# Substitutions in a Nanobody Loop Surface Facing a Gammaproteobacterial Acetyltransferase

## The chemical problem at this site

The target was an acetyltransferase from Gammaproteobacteria, an enzyme of the class that transfers acetyl groups from acetyl-coenzyme A; the chain used may be only one domain of it. The binder was a nanobody, a single antibody domain that makes contact mainly through three loops, CDR1 to CDR3. Its residues are numbered sequentially along the chain, not by an antibody scheme.

Target sequence: MLLKESNGGHIVEIERYHDLCDPIKSHVEGCLEYGEELQDAELFEKSGLTFLSGEPLPRCWTDPHYRDHEIRSRARS

Starting nanobody: QVQLQESGGGLVQAGGSLRLSCKASGITLRNYLMTWYRQAPGKERELVALIDDYGQTATVDSVKGRFTISRDNVQNTVYLEMNNLKPEDTAVYYCNAIDIDENEEYWGQGTQVTVSS

Backbone model:
Amino acid sequence: MLLKESNGGHIVEIERYHDLCDPIKSHVEGCLEYGEELQDAELFEKSGLTFLSGEPLPRCWTDPHYRDHEIRSRARS
Amino acid sequence: QVQLQESGGGLVQAGGSLRLSCKASGITLRNYLMTWYRQAPGKERELVALIDDYGQTATVDSVKGRFTISRDNVQNTVYLEMNNLKPEDTAVYYCNAIDIDENEEYWGQGTQVTVSS
Repeated sequence: MLLKESNGGHIVEIERYHDLCDPIKSHVEGCLEYGEELQDAELFEKSGLTFLSGEPLPRCWTDPHYRDHEIRSRARS
Repeated sequence: QVQLQESGGGLVQAGGSLRLSCKASGITLRNYLMTWYRQAPGKERELVALIDDYGQTATVDSVKGRFTISRDNVQNTVYLEMNNLKPEDTAVYYCNAIDIDENEEYWGQGTQVTVSS
């Protein structure tokens, strides 16, 4: 999945989808894409990312209180 | 072998409704991040809606309130209910499955949705 940084518009390829969808995680691992070159994975603040369209990420991925009635840590293997 | 098969596309009038289906084989959707994408002619493929392995859903703002994603783990199928359709919703709609733990990605072949005025 490709996302975009709100500042500068750099394209980020998501590496860790579990963290992307978990509202408790403020950061997600991804790789900056420069043309055809992949960069090393690094952490990005989810609040600084949008969809390629410029639309914001869903609140259920970024706000820990959005699902207060269902609050639990997502299991990871 | 993993296969995703979309169905339910077609021609509808503006303001109409469609329900897309994505049936999976070779995987159990329970453990996957399921996403609907669409691609209009001459445009880049864009994310529309998703549902995670816990049944949590998200939709992009452009379709919020009109589109609803759901999953039936017994039928191993993901749905996209599309209401109040607009000509701008005309696209090929693709089902996508991501193994959250292995980060493996699978695509369907797509289904055409055409909304006429």

The site considered here mixes two kinds of surface. Aromatic and other largely nonpolar side chains (the target's Y17, C21, F51, P56, P58, C60, W61 and Y66) lie among charged or polar ones (E15, R16, H18, E55, R67 and E70). Some sit in helices and others in loops. A binder must therefore cover greasy surface without burying charges that have no partner, and must place its own charges where the target can answer them.

Both the structures and the verdicts on binding below came from computation, not from experiments. The starting nanobody could not be placed reliably on the target, so its contacts were unknown. Each round was compared with the running best, which changed only when a variant came out ahead.

## Round 1: I to W at position 98 and I to Q at position 100

Both substitutions fell in CDR3 of the starting nanobody. One exchanged an aliphatic side chain for a large aromatic one, and the other exchanged an aliphatic side chain for a polar amide. No dependable contacts were known for either isoleucine.

Predicted affinity fell, and the start was retained. The variant could not be placed reliably either, so the contacts do not explain the result, and the two effects could not be separated.

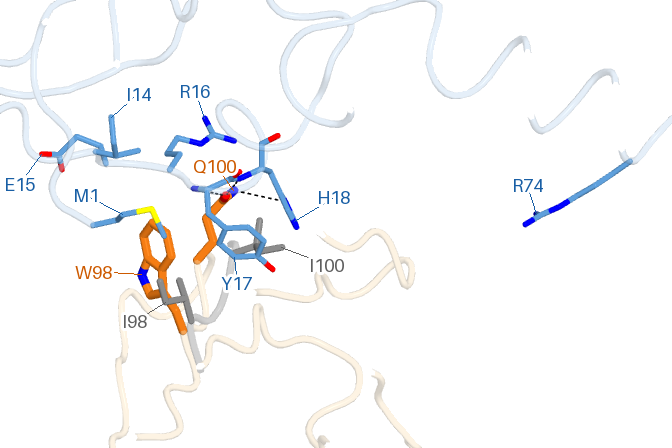
Close-up of I to W at 98 and I to Q at 100, with the old side chains in gray, the new ones in orange and target residues, including Y17 and H18, in blue. Here and below, any dashes link polar atoms that lie close in one sampled model; only those that persist from model to model count as bonds in the text.

## Round 2: D to E at position 101

This CDR3 substitution, again on the starting nanobody, kept the negative charge and lengthened the side chain. What D101 touched was not known.

The prediction showed essentially no change, and the start remained the running best. E101 came only marginally near the target's H18. Conserving the charge may be why so little changed.

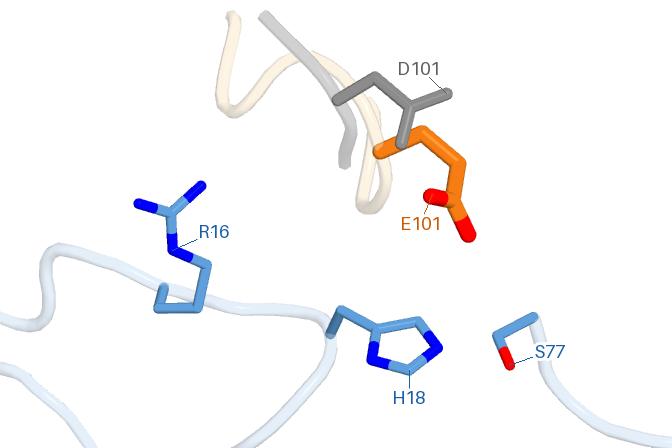
Close-up of D to E at 101, with target residues R16, H18 and S77.

## Round 3: L to F at position 50 and N to Y at position 103

Here an aromatic ring replaced leucine in CDR2, and another replaced asparagine in CDR3. Neither original residue had a contact that could be relied on.

The pair was predicted to impair binding, so it was not carried forward. With the variant's placement still uncertain, no contact accounts for the loss, and neither ring can be singled out.

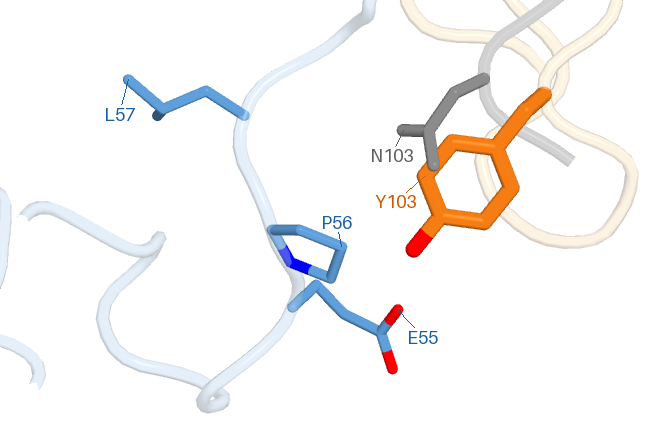
Close-up of N to Y at 103, with the old binder laid onto the new pose and target residues E55, P56 and L57.

## Round 4: Y to F at position 54 and I to V at position 100

The first substitution removed a hydroxyl group in CDR2; the second trimmed an aliphatic side chain in CDR3. The starting contacts were still undefined.

The variant came out level with the start in the prediction, and the start was kept. In the new model F54 lay against the target's R67, while V100 touched Y17 and formed a backbone-to-backbone hydrogen bond with H18. Both changes were chemically mild, which may be why the prediction hardly moved.

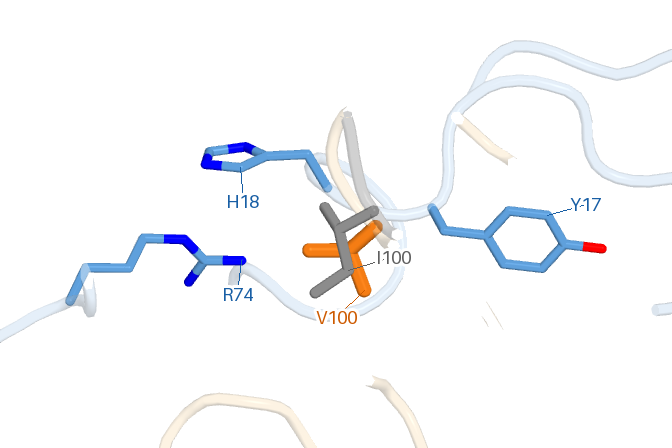
Close-up of I to V at 100, with target residues Y17, H18 and R74.

## Round 5: D to Q at position 53 and A to W at position 58

Both positions lie in CDR2. The first substitution removed a negative charge but kept a polar side chain, and the second replaced a very small residue with the largest aromatic one. Neither D53 nor A58 had a known partner.

Predicted affinity rose by a large margin, and both substitutions were carried into a new running best. Q53 rested against the target's C21, and W58 covered parts of F51, E55 and P58. A broad aromatic surface plausibly suits F51 and P58, although this round could not divide the gain between the two changes.

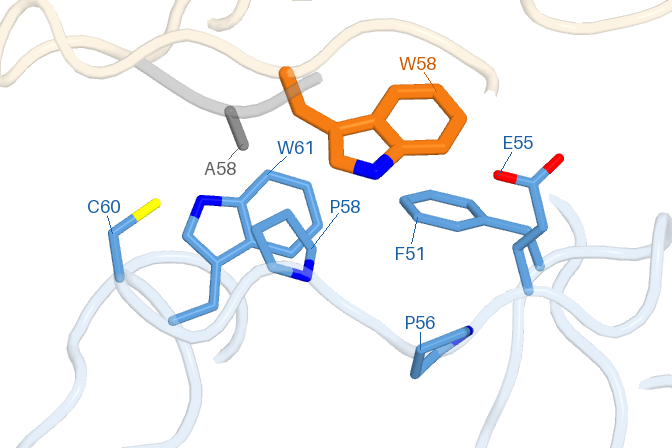
Close-up of A to W at 58, with target residues F51, E55, P56, P58, C60 and W61.

## Round 6: I to R at position 98 and I to V at position 100

In the running best, I98 touched the target's Y17. I100 touched Y17 and H18 and shared a backbone-to-backbone hydrogen bond with H18. The round placed a positive charge at 98 and a shorter aliphatic side chain at 100.

The combination came out behind in the prediction, and the running best stood. R98 reached M1 and hydrogen-bonded to Y17, while V100 kept every contact of I100. Elsewhere, the side chain of the binder's N103 lost its hydrogen bond to the backbone of the target's E15. That loss may have contributed, but the paired design leaves the cause open.

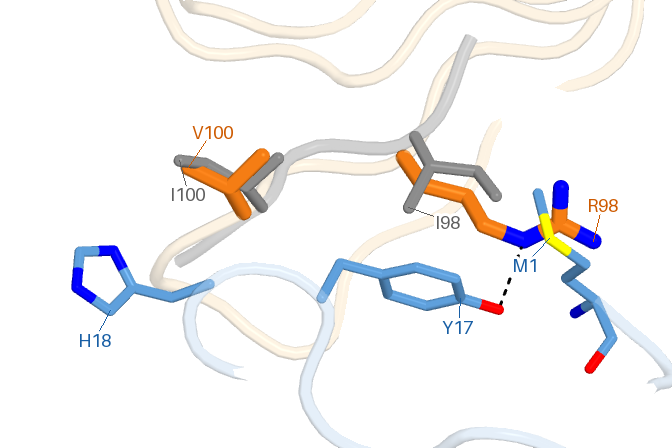
Close-up of I to R at 98 and I to V at 100, with target residues M1, Y17 and H18.

## Round 7: Q to Y at position 56 and I to L at position 100

Q56, in CDR2, lay against the target's C60, and I100 held its place beside Y17 and H18. The substitutions introduced an aromatic ring at 56 and a differently branched aliphatic side chain at 100.

This pair, too, was predicted to impair binding and was set aside. Y56 still touched C60, but L100 kept only Y17 and lost the backbone hydrogen bond with H18. The binder's D52 and Y54 both left C21, L33 moved from Y17 to W61, and N103 gained a bond to the backbone of Y17. The lost contacts offer a likely reason, without showing which substitution caused them.

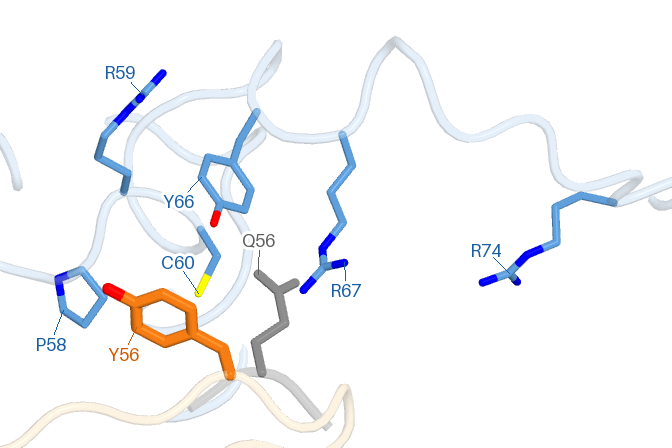
Close-up of Q to Y at 56, with target residues P58, R59, C60, Y66, R67 and R74.

## Round 8: D to E at position 52 and I to L at position 98

D52, in CDR2, touched the target's C21 and hydrogen-bonded to W61, while I98 touched Y17. One substitution lengthened an acidic side chain; the other altered only aliphatic shape.

Predicted affinity dropped sharply, and the earlier design was kept. The variant had no trustworthy placement, so no new contacts can be described. The extra length of E52 may have disturbed a close fit, but I98L was present as well.

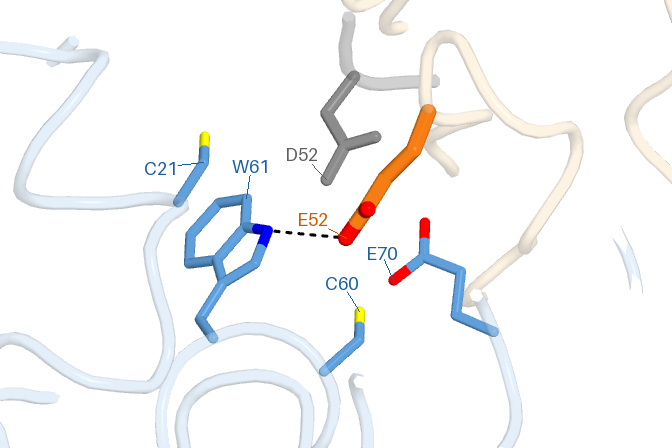
Close-up of D to E at 52, with target residues C21, C60, W61 and E70.

## Round 9: L to F at position 50 and I to L at position 100

L50, at the start of CDR2, touched the target's F51 and W61. I100 again contributed contacts with Y17 and H18 and its backbone bond. Phenylalanine now replaced the first, and leucine the second.

The prediction placed this variant behind the running best, which did not change. F50 touched P58 and W61 but no longer F51. L100 stayed beside Y17 and H18 without the backbone hydrogen bond, and the binder's D52 and Y54 again lost C21. The bulkier ring may have upset the fit around F51, though its effect was not isolated.

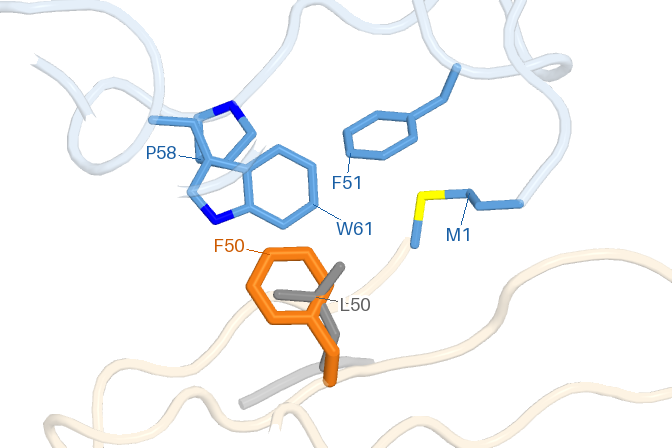
Close-up of L to F at 50, with target residues M1, F51, P58 and W61.

## Round 10: D to L at position 52

This round tested position 52 alone, replacing the acid that touched the target's C21 and hydrogen-bonded to W61 with a nonpolar side chain of greater bulk.

Predicted affinity fell heavily, and D52 was retained. The model lost its reliable placement. Leucine's side chain cannot form the hydrogen bond that D52 made to W61, which is a plausible reason for the collapse.

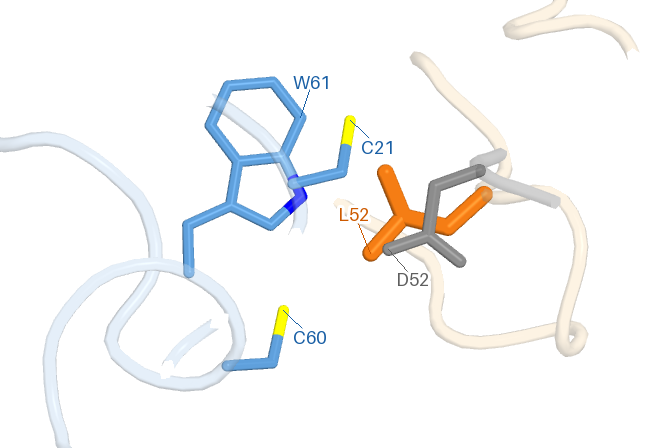
Close-up of D to L at 52, with the variant laid onto the earlier design's pose and target residues C21, C60 and W61.

## Round 11: W to I at position 58

W58 covered the target's F51, E55 and P58. Isoleucine kept the nonpolar character but gave up the aromatic ring and much of the size.

The substitution was predicted to impair binding, so W58 stayed. I58 touched P58, C60 and W61 but lost F51 and E55. The binder's D52 also lost both its contact with C21 and its hydrogen bond to W61. The smaller side chain probably covered this surface less well.

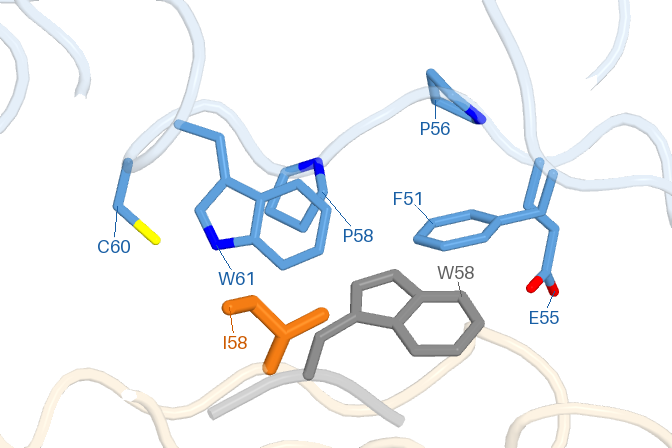
Close-up of W to I at 58, with target residues F51, E55, P56, P58, C60 and W61.

## Round 12: Y to W at position 54

Y54, in the middle of CDR2, touched the target's C21. Tryptophan offered a larger aromatic surface without the hydroxyl group.

The variant came out ahead in the prediction, and W54 joined the running best. The new side chain lay against R67 instead of C21. The side chain of N103 moved its hydrogen bond from the backbone of E15 to that of Y17, while D52 lost its contact with C21. A broad aromatic face can sit favorably beside a positively charged arginine, which may explain part of the gain.

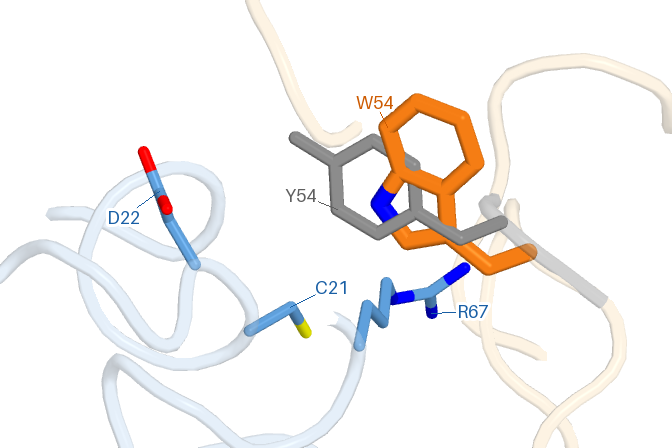
Close-up of Y to W at 54, with target residues C21, D22 and R67.

## Round 13: D to P at position 52 and G to D at position 55

D52 still hydrogen-bonded to the target's W61, whereas G55 had no steady contact. The round removed the acid at 52 and introduced one three positions along the same loop.

This double substitution was predicted to improve binding, and both changes were carried forward. P52 touched P58, C60 and W61, and its backbone hydrogen-bonded to W61. D55 formed a salt bridge with R67, despite lying near the like-charged E70. The side chain of Q53 gained hydrogen bonds to the backbones of C21 and C60. Some contacts disappeared: L33 left Y17, L47 left M1 and W54 left R67. Opposite charges at D55 and R67 offer a sensible partial reason, but the two substitutions were not separated.

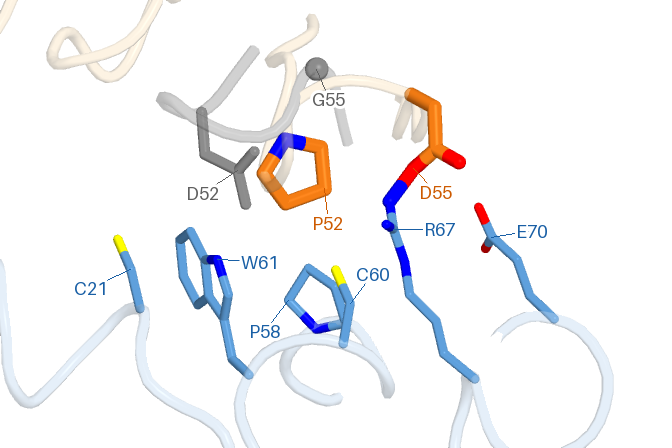
Close-up of D to P at 52 and G to D at 55, with target residues C21, P58, C60, W61, R67 and E70.

## Round 14: D to Y at position 101

D101 made only a marginal approach to the target's H18. Tyrosine removed its charge and added a large ring.

Predicted affinity fell steeply, and D101 was kept. Y101 did rest against H18, but the whole binder shifted. P52 lost P58 and its backbone hydrogen bond to W61, and Q53 lost its bond to the backbone of C21. The ring's bulk may have gained a local contact at the expense of the CDR2 interface.

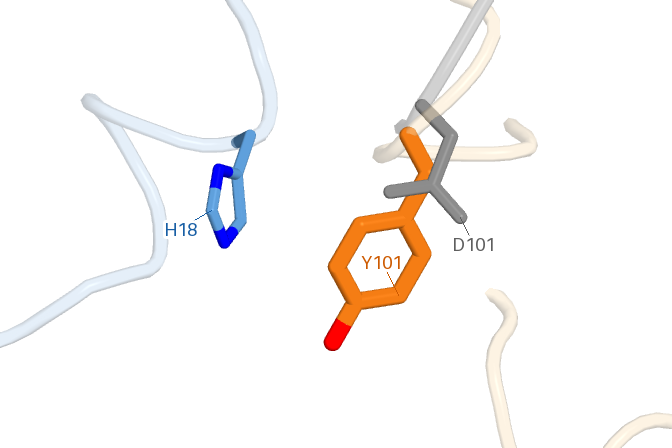
Close-up of D to Y at 101, with target residue H18.

## Round 15: I to R at position 100

I100 touched the target's Y17 and H18 and maintained the backbone-to-backbone hydrogen bond with H18. Arginine replaced its aliphatic side chain with a longer, positively charged one.

The result lagged far behind the running best in the prediction, and I100 remained. No reliable placement was obtained. A long, charged side chain is probably a poor substitute for a compact nonpolar one here.

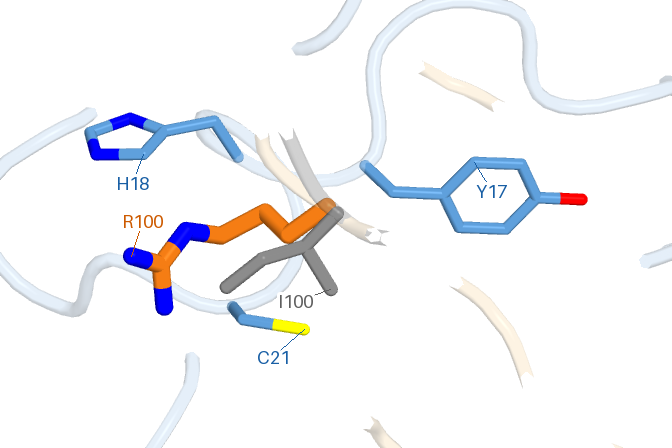
Close-up of I to R at 100, with the variant laid onto the earlier design's pose and target residues Y17, H18 and C21.

## Round 16: T to L at position 59 and D to Y at position 101

T59, at the end of CDR2, only grazed the target's E55, and D101 only grazed H18. The round made position 59 nonpolar and again placed a tyrosine at 101.

The pair was predicted to impair binding severely and was not retained. L59 gained nothing over T59. Y101 now lay against R67, and the binder shifted again. Y37, E44 and L47 picked up contacts with Y17, L2 and W61 respectively, but L33 lost W61, L50 lost F51 and P52 lost P58. The displaced nonpolar contacts are a likely cost.

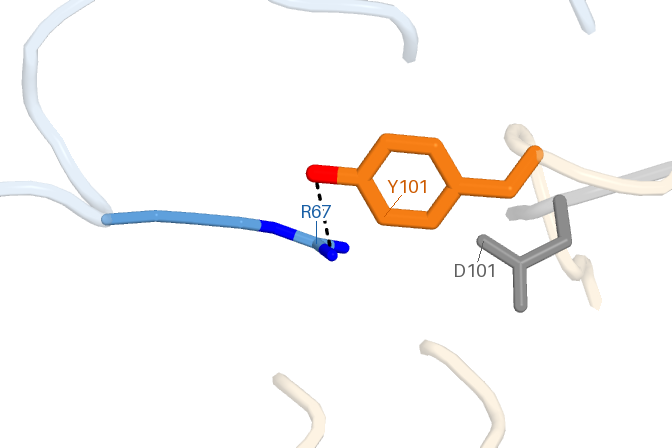
Close-up of D to Y at 101, with the old binder laid onto the new pose and target residue R67.

## Round 17: I to T at position 100

The same isoleucine, with its contacts to the target's Y17 and H18, was now replaced by a smaller, more polar residue.

Predicted affinity again fell far, and I100 was kept. T100 touched Y17 and C21 and preserved the backbone hydrogen bond with H18, so that bond alone was not enough. W54 regained R67, but P52 lost its contacts with P58 and W61 and its backbone bond to W61. Reduced nonpolar bulk at 100 may have weakened support for the surrounding interface.

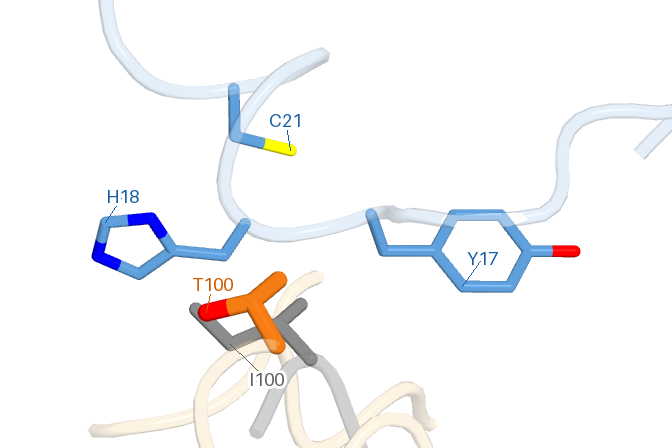
Close-up of I to T at 100, with target residues Y17, H18 and C21.

## Round 18: P to V at position 52

P52 touched the target's P58, C60 and W61 and made its backbone hydrogen bond to W61. Valine was also nonpolar and similar in size.

The variant came out far behind in the prediction, so P52 stayed. V52 touched only W61, and Q53 lost both its hydrogen bonds to the backbones of C21 and C60 and its contact with C60. Nonpolar character alone was evidently insufficient in the model; the lost contacts across both residues probably mattered.

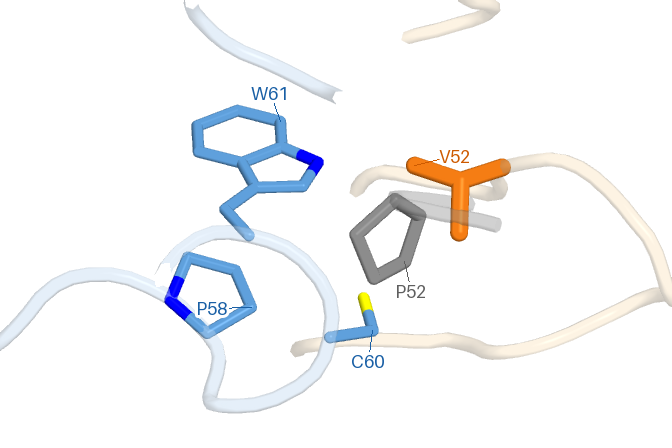
Close-up of P to V at 52, with target residues P58, C60 and W61.

## The resulting design

The overall best was the design from round 13. It differs from the start by D52P, D53Q, Y54W, G55D and A58W, all in CDR2. It was predicted to bind far better than the start, with a confidently modelled interface.

Final nanobody: QVQLQESGGGLVQAGGSLRLSCKASGITLRNYLMTWYRQAPGKERELVALIPQWDQTWTVDSVKGRFTISRDNVQNTVYLEMNNLKPEDTAVYYCNAIDIDENEEYWGQGTQVTVSS

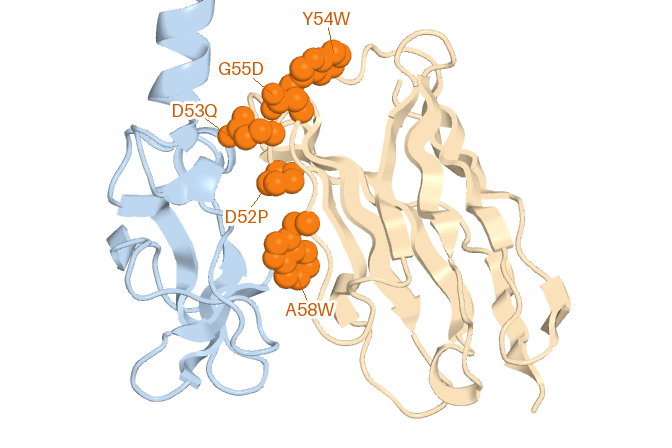
The whole final complex, with the target in pale blue, the binder in pale orange and the side chains that differ from the start as orange spheres.

## What this target wants from a binder

The predictions favor a CDR2 that covers the target's nonpolar patch while meeting its polar groups precisely. At position 58 they favor a large aromatic side chain beside F51, E55 and P58; isoleucine was a poorer replacement. At 52, proline suited the final loop, where leucine had failed in an earlier background and valine failed in the later one. Q53 favors a polar side chain able to hydrogen-bond to the backbones of C21 and C60, although its own contribution was never isolated. An acid at 55 can pair with R67, with the same reservation. Tryptophan at 54 was favored when tested alone, but its contact with R67 did not persist in the final model, so its continuing role is unclear.

In CDR3, position 100 favors a compact aliphatic side chain beside Y17 and H18. Arginine and threonine were both heavily penalized there, while valine and leucine were tried only in combinations and remain less certain. I98 adds a nonpolar contact with Y17, and N103 a side-chain hydrogen bond to that residue's backbone; substitutions at both were tested only alongside others. L33 and L50 supply nonpolar contacts with W61, and L50 also meets F51.

The predictions advise against a long charge at 100 and against tyrosine at 101, where two attempts coincided with a shifted binder. They also caution against judging a substitution by its own contacts alone: several variants gained or kept a local contact while the surrounding interface came apart.